# Designing a nanobody against a DUF4326 protein

The target is a DUF4326 domain-containing protein from Frankiaceae.

Target sequence: MATTTSTLVRPPRVRLSRARGWRMPAGTIKVDRTTRWGNPFDYRQLGRVEAIRRYIAWINGEGPDERPGGRRVGMVSRAWVLGHLPVLAGHPLACWCPPSTPGGPPICHADVLLDLANPGGGP

Starting nanobody: QLQLVESGGGLVQAGGSLRLSCTASGSSNLMGWFRQGPGKEREFVAVISTGGGNTYYVDSVKGRFTISRDNAKNTLYLQMNSLKSEDTAVYYCAAFDVSLEGAYSYWGKGTRVTVSS

All structures and binding effects described here are computed predictions, not measurements.

## 1. What do L30Y and S49N do to the nanobody?

Predicted affinity rises, making this variant the baseline. Binder L30 touches only target N60, whereas the larger tyrosine also reaches G61, R78 and L82 and hydrogen-bonds to R78. Binder N49 brushes target G61 and R78, and binder V47 settles against target A79. Either substitution could be responsible.

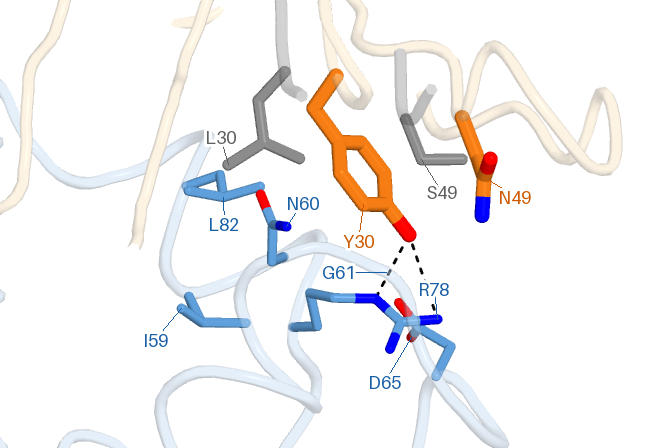
L30Y and S49N near target N60, G61, R78 and L82, with old side chains gray, new ones orange and target residues blue. Throughout, dashed lines are the polar contacts of just the one model drawn; only those that persist from model to model count as bonds in the text.

## 2. How does Y30L fare with G51S?

Predicted affinity holds steady, and the baseline stays. Leucine keeps target N60 and L82 but gives up G61 and R78, while binder position 51 makes no lasting contact either way. Tyrosine's hydrogen bond may therefore be worth little.

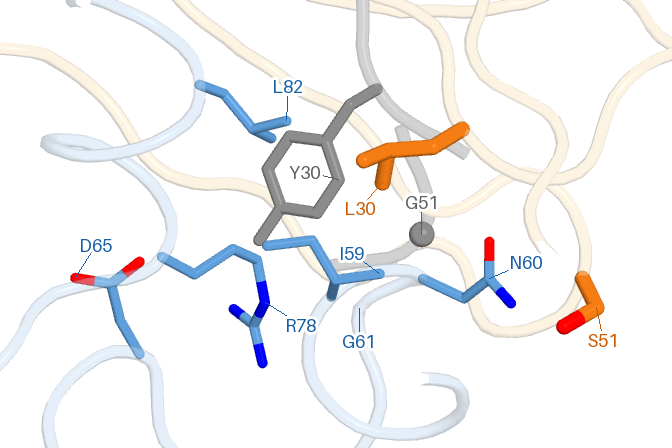
Y30L and G51S with target N60, G61, R78 and L82.

## 3. What happens with E101R?

The charge reversal leaves predicted binding about the same and is not kept. Neither side chain engages the target steadily, which probably explains the indifference.

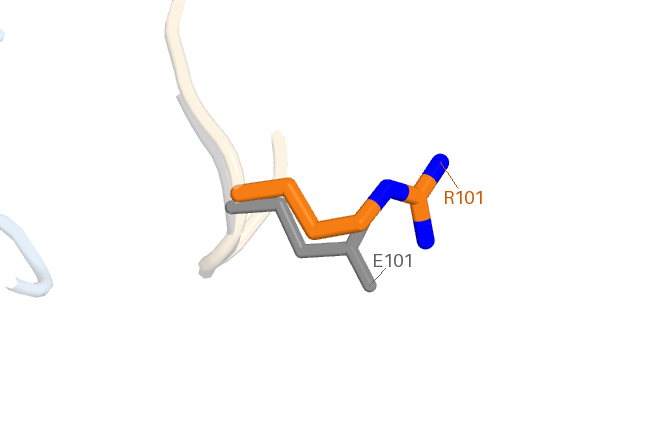
E101R, with no target residue close enough to draw.

## 4. What about G102K with S105K?

Predicted affinity falls sharply, and the variant cannot be placed reliably on the target. In the baseline, binder G102 grazes target P106, while binder S105 rests against target L116 and hydrogen-bonds to its backbone. A long, charged lysine might fit poorly at either position.

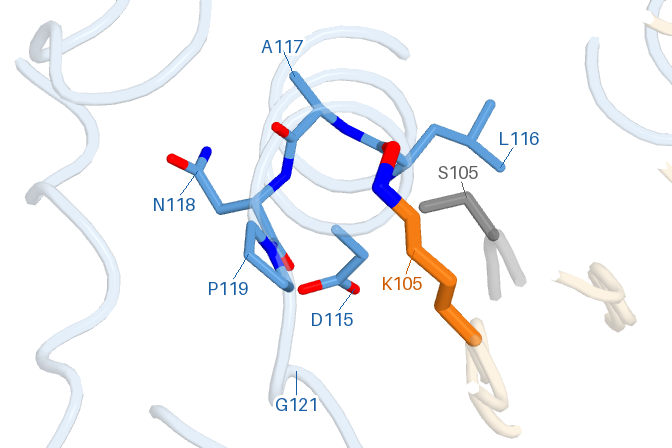
S105K beside target D115, L116, A117 and P119.

## 5. How do F96I and S105L affect binding?

They are predicted to weaken it greatly, again without a trustworthy model of the complex. The pair removes both the ring lying against target L82 and L85 and the serine bonded to target L116. Binder position 105 is a suspect, though it has not changed alone.

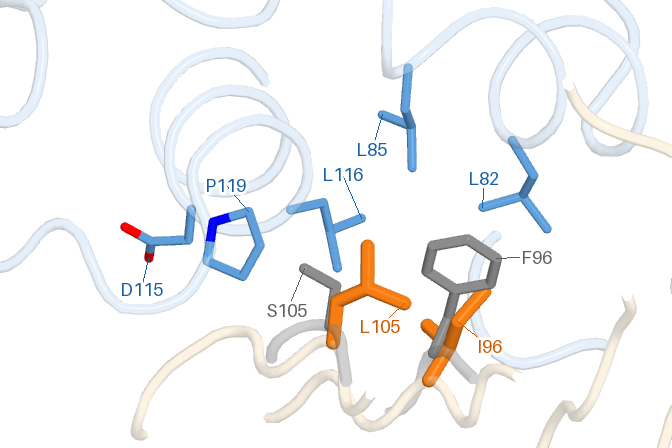
F96I and S105L near target L82, L85, L116 and P119.

## 6. What if F96I comes with L100V?

Predicted affinity barely moves, so the baseline stands. Binder I96 keeps target L82 and trades L85 for L116, while the shorter V100 only skims target I56, where leucine made firmer contact. Isoleucine seems acceptable among these hydrophobic residues, pointing to S105L as the previous variant's problem.

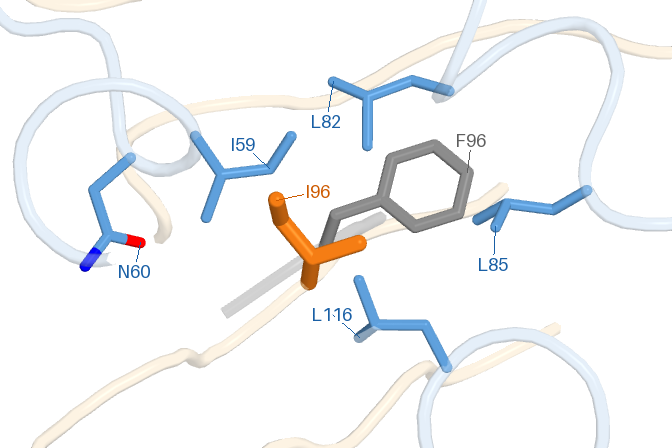
F96I among target L82, L85 and L116.

## 7. What comes of N49D and S99D?

The two aspartates are predicted to weaken binding. Binder position 49 loses its faint contact with target G61 and R78, while position 99 still brushes target I56 and P106. Placing charge at the interface edge without a partner may be costly, but the contacts settle little.

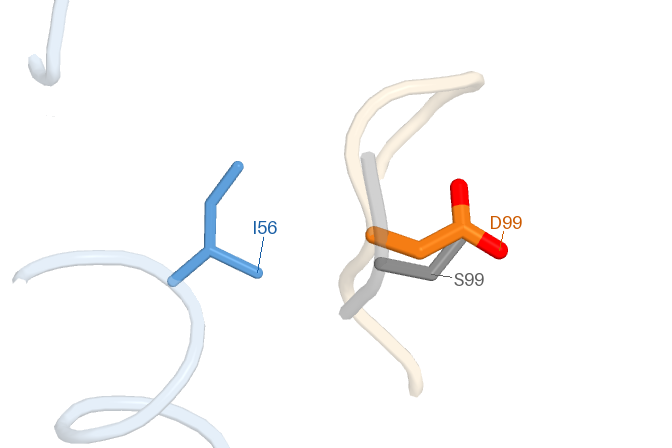
S99D beside target I56.

## 8. How does D97G fare alongside S105I?

Predicted affinity falls steeply, with no dependable binding arrangement to inspect. Isoleucine lacks serine's hydroxyl for bonding to the backbone of target L116. Glycine could also loosen the binder loop, where D97 lightly touches target N60.

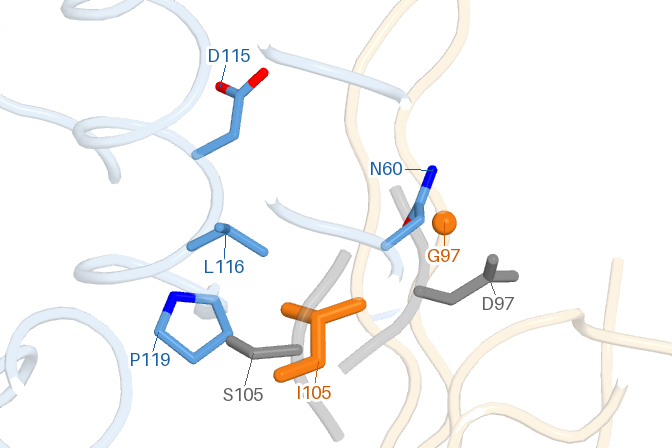
S105I and D97G with target N60, D115, L116 and P119.

## 9. What do G52D and D97N change?

They are predicted to strengthen binding, and both join the baseline. Binder position 52 has no steady contact before or after, and N97 adds only a slight touch of target L116 to that of N60. Binder V98 gains packing against target N60, while binder V47 leaves target A79. Removing a charge at 97 might help the loop settle on a hydrophobic surface, but the two effects cannot be separated.

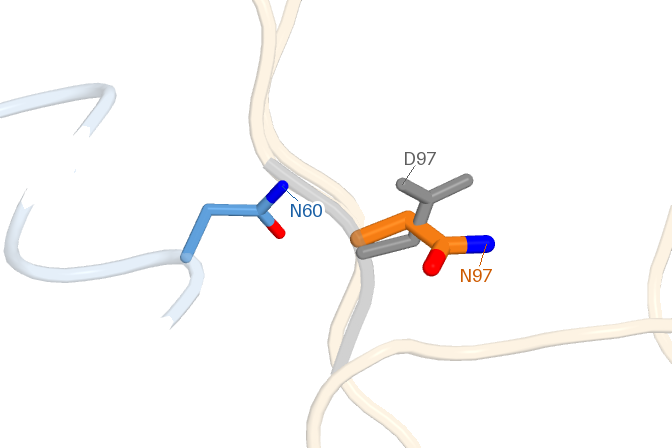
D97N next to target N60.

## 10. What follows from V98L and Y104T?

Predicted affinity falls a long way. Binder V98 nestles among target I56, I59, N60, V112 and L116, whereas leucine retains only I59, L116 and the hydrogen bond from its backbone to N60. Binder N29 also loses its bond to target N60. Since binder position 104 merely grazes target L116 either way, a poorer fit at 98 seems the likelier cause.

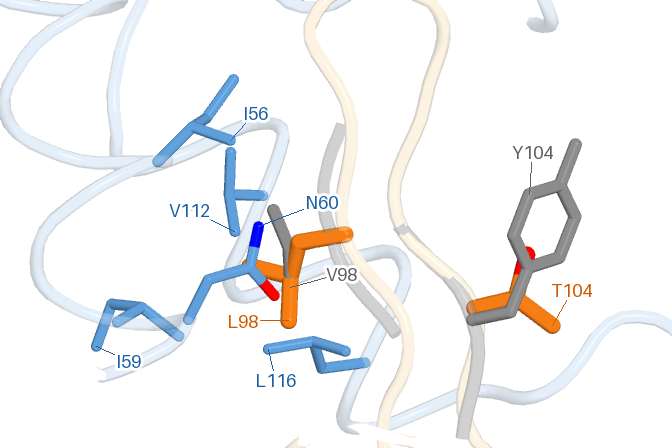
V98L and Y104T with target I56, I59, N60, V112 and L116.

## 11. How do L100F and A103R compare with the baseline?

Predicted affinity is essentially level, and neither is kept. Phenylalanine extends beyond target I56 to I52, R53 and P106. Arginine keeps alanine's contacts with target V112 and L116, adding P106 and a salt bridge to D115. Losses elsewhere may cancel these gains: binder Y30, V98 and W107 stop packing against target N60, I56 and P119, respectively.

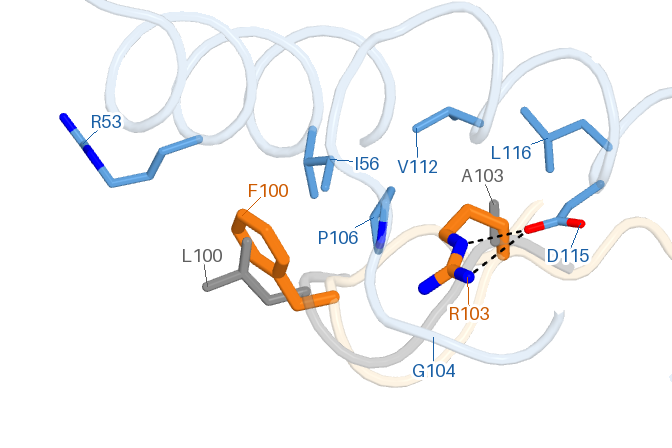
A103R and L100F near target R53, I56, P106, V112 and D115.

## 12. What if L100F is paired with F96W?

Again predicted binding hardly changes, and the baseline remains. Tryptophan adds target L116 to L82 and L85, and binder F100 adds target R53 to I56. Both sites appear to accommodate larger hydrophobic groups without clear benefit.

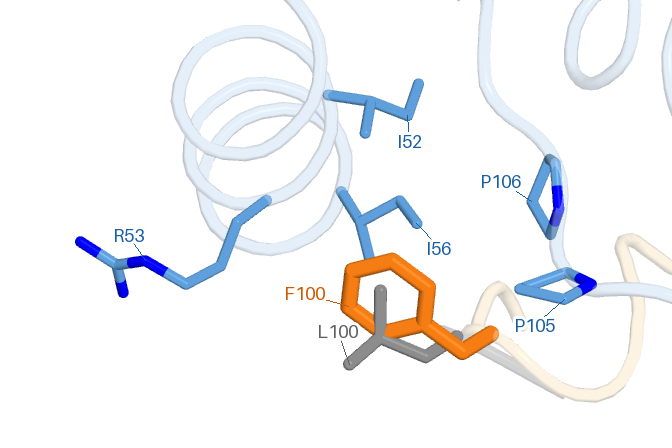
L100F beside target I52, R53, I56 and P106.

## 13. What is the effect of S28A with S105R?

This variant is predicted to weaken binding considerably. Binder position 28 has no stable contact in either form. Arginine hydrogen-bonds to the backbone of target L116 and A117, but its packing shifts from L116 to A117. Binder N29 loses its bond to target N60 and binder V98 its packing there, suggesting that the bulky arginine displaces the nanobody.

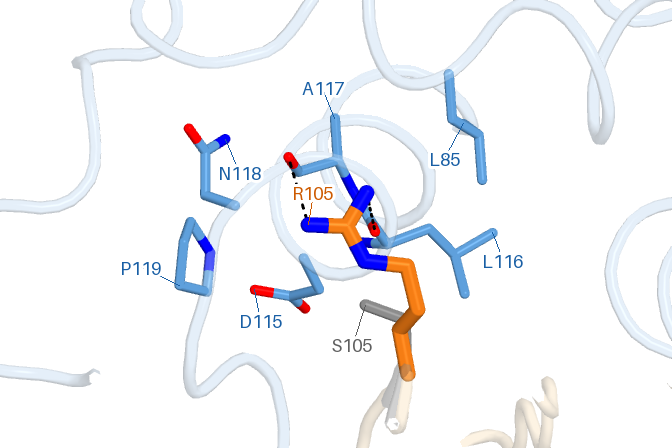
S105R near target L116, A117 and P119.

## 14. How about N29L with V98M?

Predicted affinity falls heavily. Binder L29 still touches target N60 but cannot make asparagine's hydrogen bond to its backbone. Methionine loses valine's contacts with target I56 and V112, along with the backbone bond to N60. Either loss could matter.

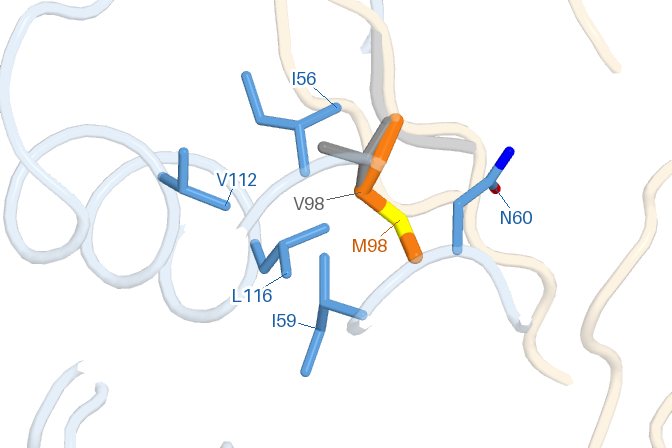
V98M among target I56, I59, N60, V112 and L116.

## 15. What does S105I do alone?

By itself, it is predicted to weaken binding severely. Isoleucine still lies against target L116, but the hydrogen bond disappears, and binder Y30 and W107 lose their packing with target N60 and P119, respectively. This isolates the serine's importance, which probably reflects both its hydroxyl and its small size.

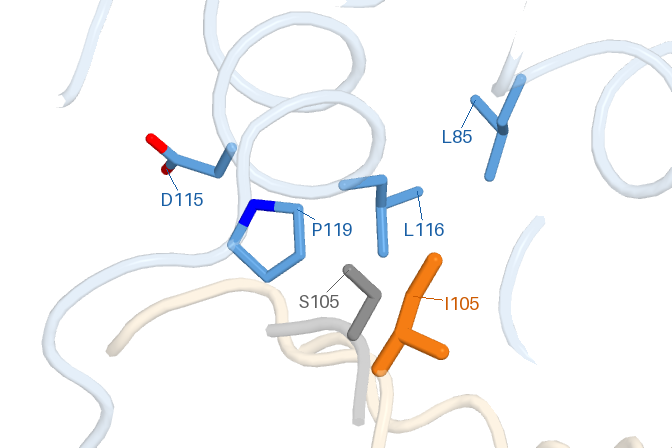
S105I beside target L85, D115, L116 and P119.

## 16. What does Y30L do alone?

Predicted affinity rises, and the variant becomes the baseline. Unlike in variant 2, leucine now matches tyrosine's reach across target N60, G61, R78 and L82, lacking just the bond to R78. Binder V47 regains target A79, and binder N49 hydrogen-bonds to the backbone of target G61, although binder N29 and W107 lose some packing. In this background, the smaller side chain may let the surfaces fit better.

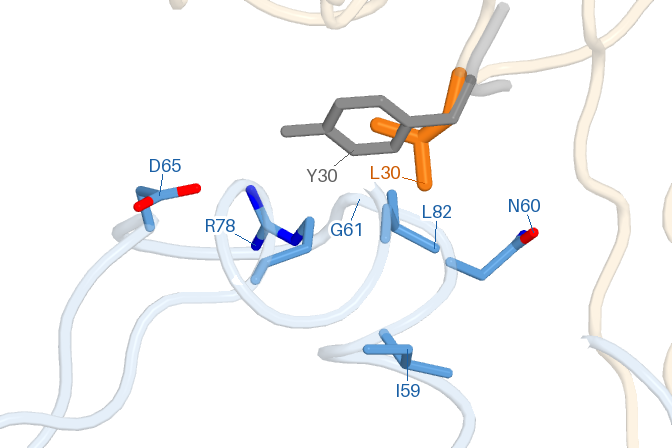
Y30L with target N60, G61, R78 and L82.

## 17. Where do N49S and S105T lead?

Predicted affinity falls, so neither is adopted. Binder S49 only grazes target G61 and R78, losing asparagine's bond to G61. Threonine preserves the bond to target L116 but leans on P119 instead, and binder Y56 leaves target D65. The shorter reach at 49 or the extra methyl group at 105 could each contribute.

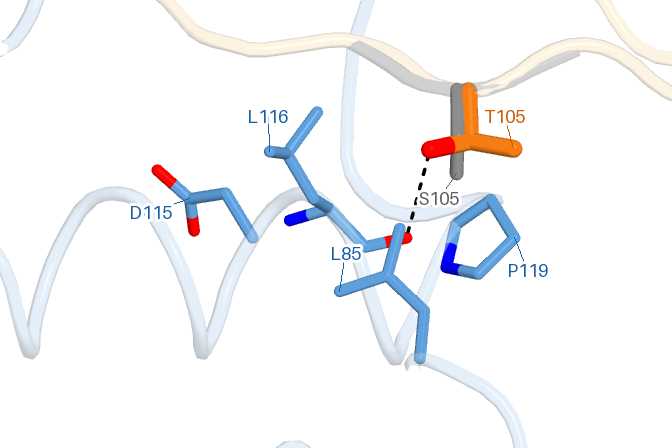
S105T near target D115, L116 and P119.

## Which design comes out ahead?

Variant 16 is the best, with predicted affinity far above the starting nanobody's. It carries S49N, G52D and D97N, with position 30 back to leucine.

Final sequence: QLQLVESGGGLVQAGGSLRLSCTASGSSNLMGWFRQGPGKEREFVAVINTGDGNTYYVDSVKGRFTISRDNAKNTLYLQMNSLKSEDTAVYYCAAFNVSLEGAYSYWGKGTRVTVSS

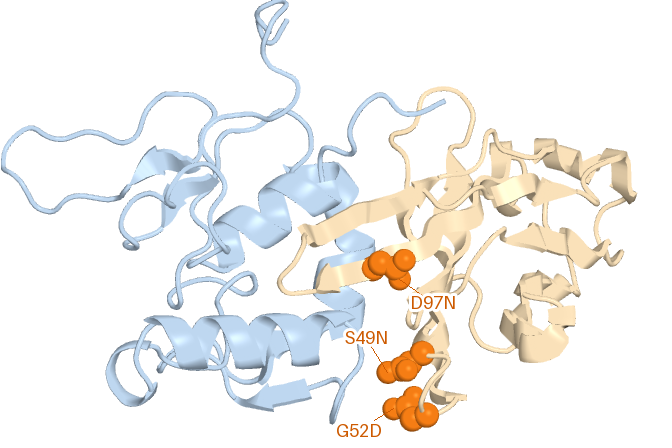
The final complex, with the target pale blue, the binder pale orange and side chains that differ from the start as orange spheres.

## What does this target want from a binder?

The predictions favor compact hydrophobic side chains supported by hydrogen bonds involving the backbone. Binder V98 sits among target I56, I59, N60 and L116, and both variants that lengthen it fare badly, though each has a second substitution. The clearest preference is for serine at binder position 105, small and able to bond to the backbone of target L116.

Around target N60 and G61, the favored design uses asparagines at binder positions 29 and 49 for hydrogen bonds, with leucine at 30 reaching target R78 and L82. Binder D52 and N97 are favored as a pair. Binder positions 96 and 100 tolerate the smaller and larger hydrophobic residues tried.

The predictions argue against enlarging binder positions 98 or 105, or placing aspartates at both 49 and 99. Extra contacts, even a salt bridge to target D115, bring no clear predicted gain when existing packing is lost alongside them.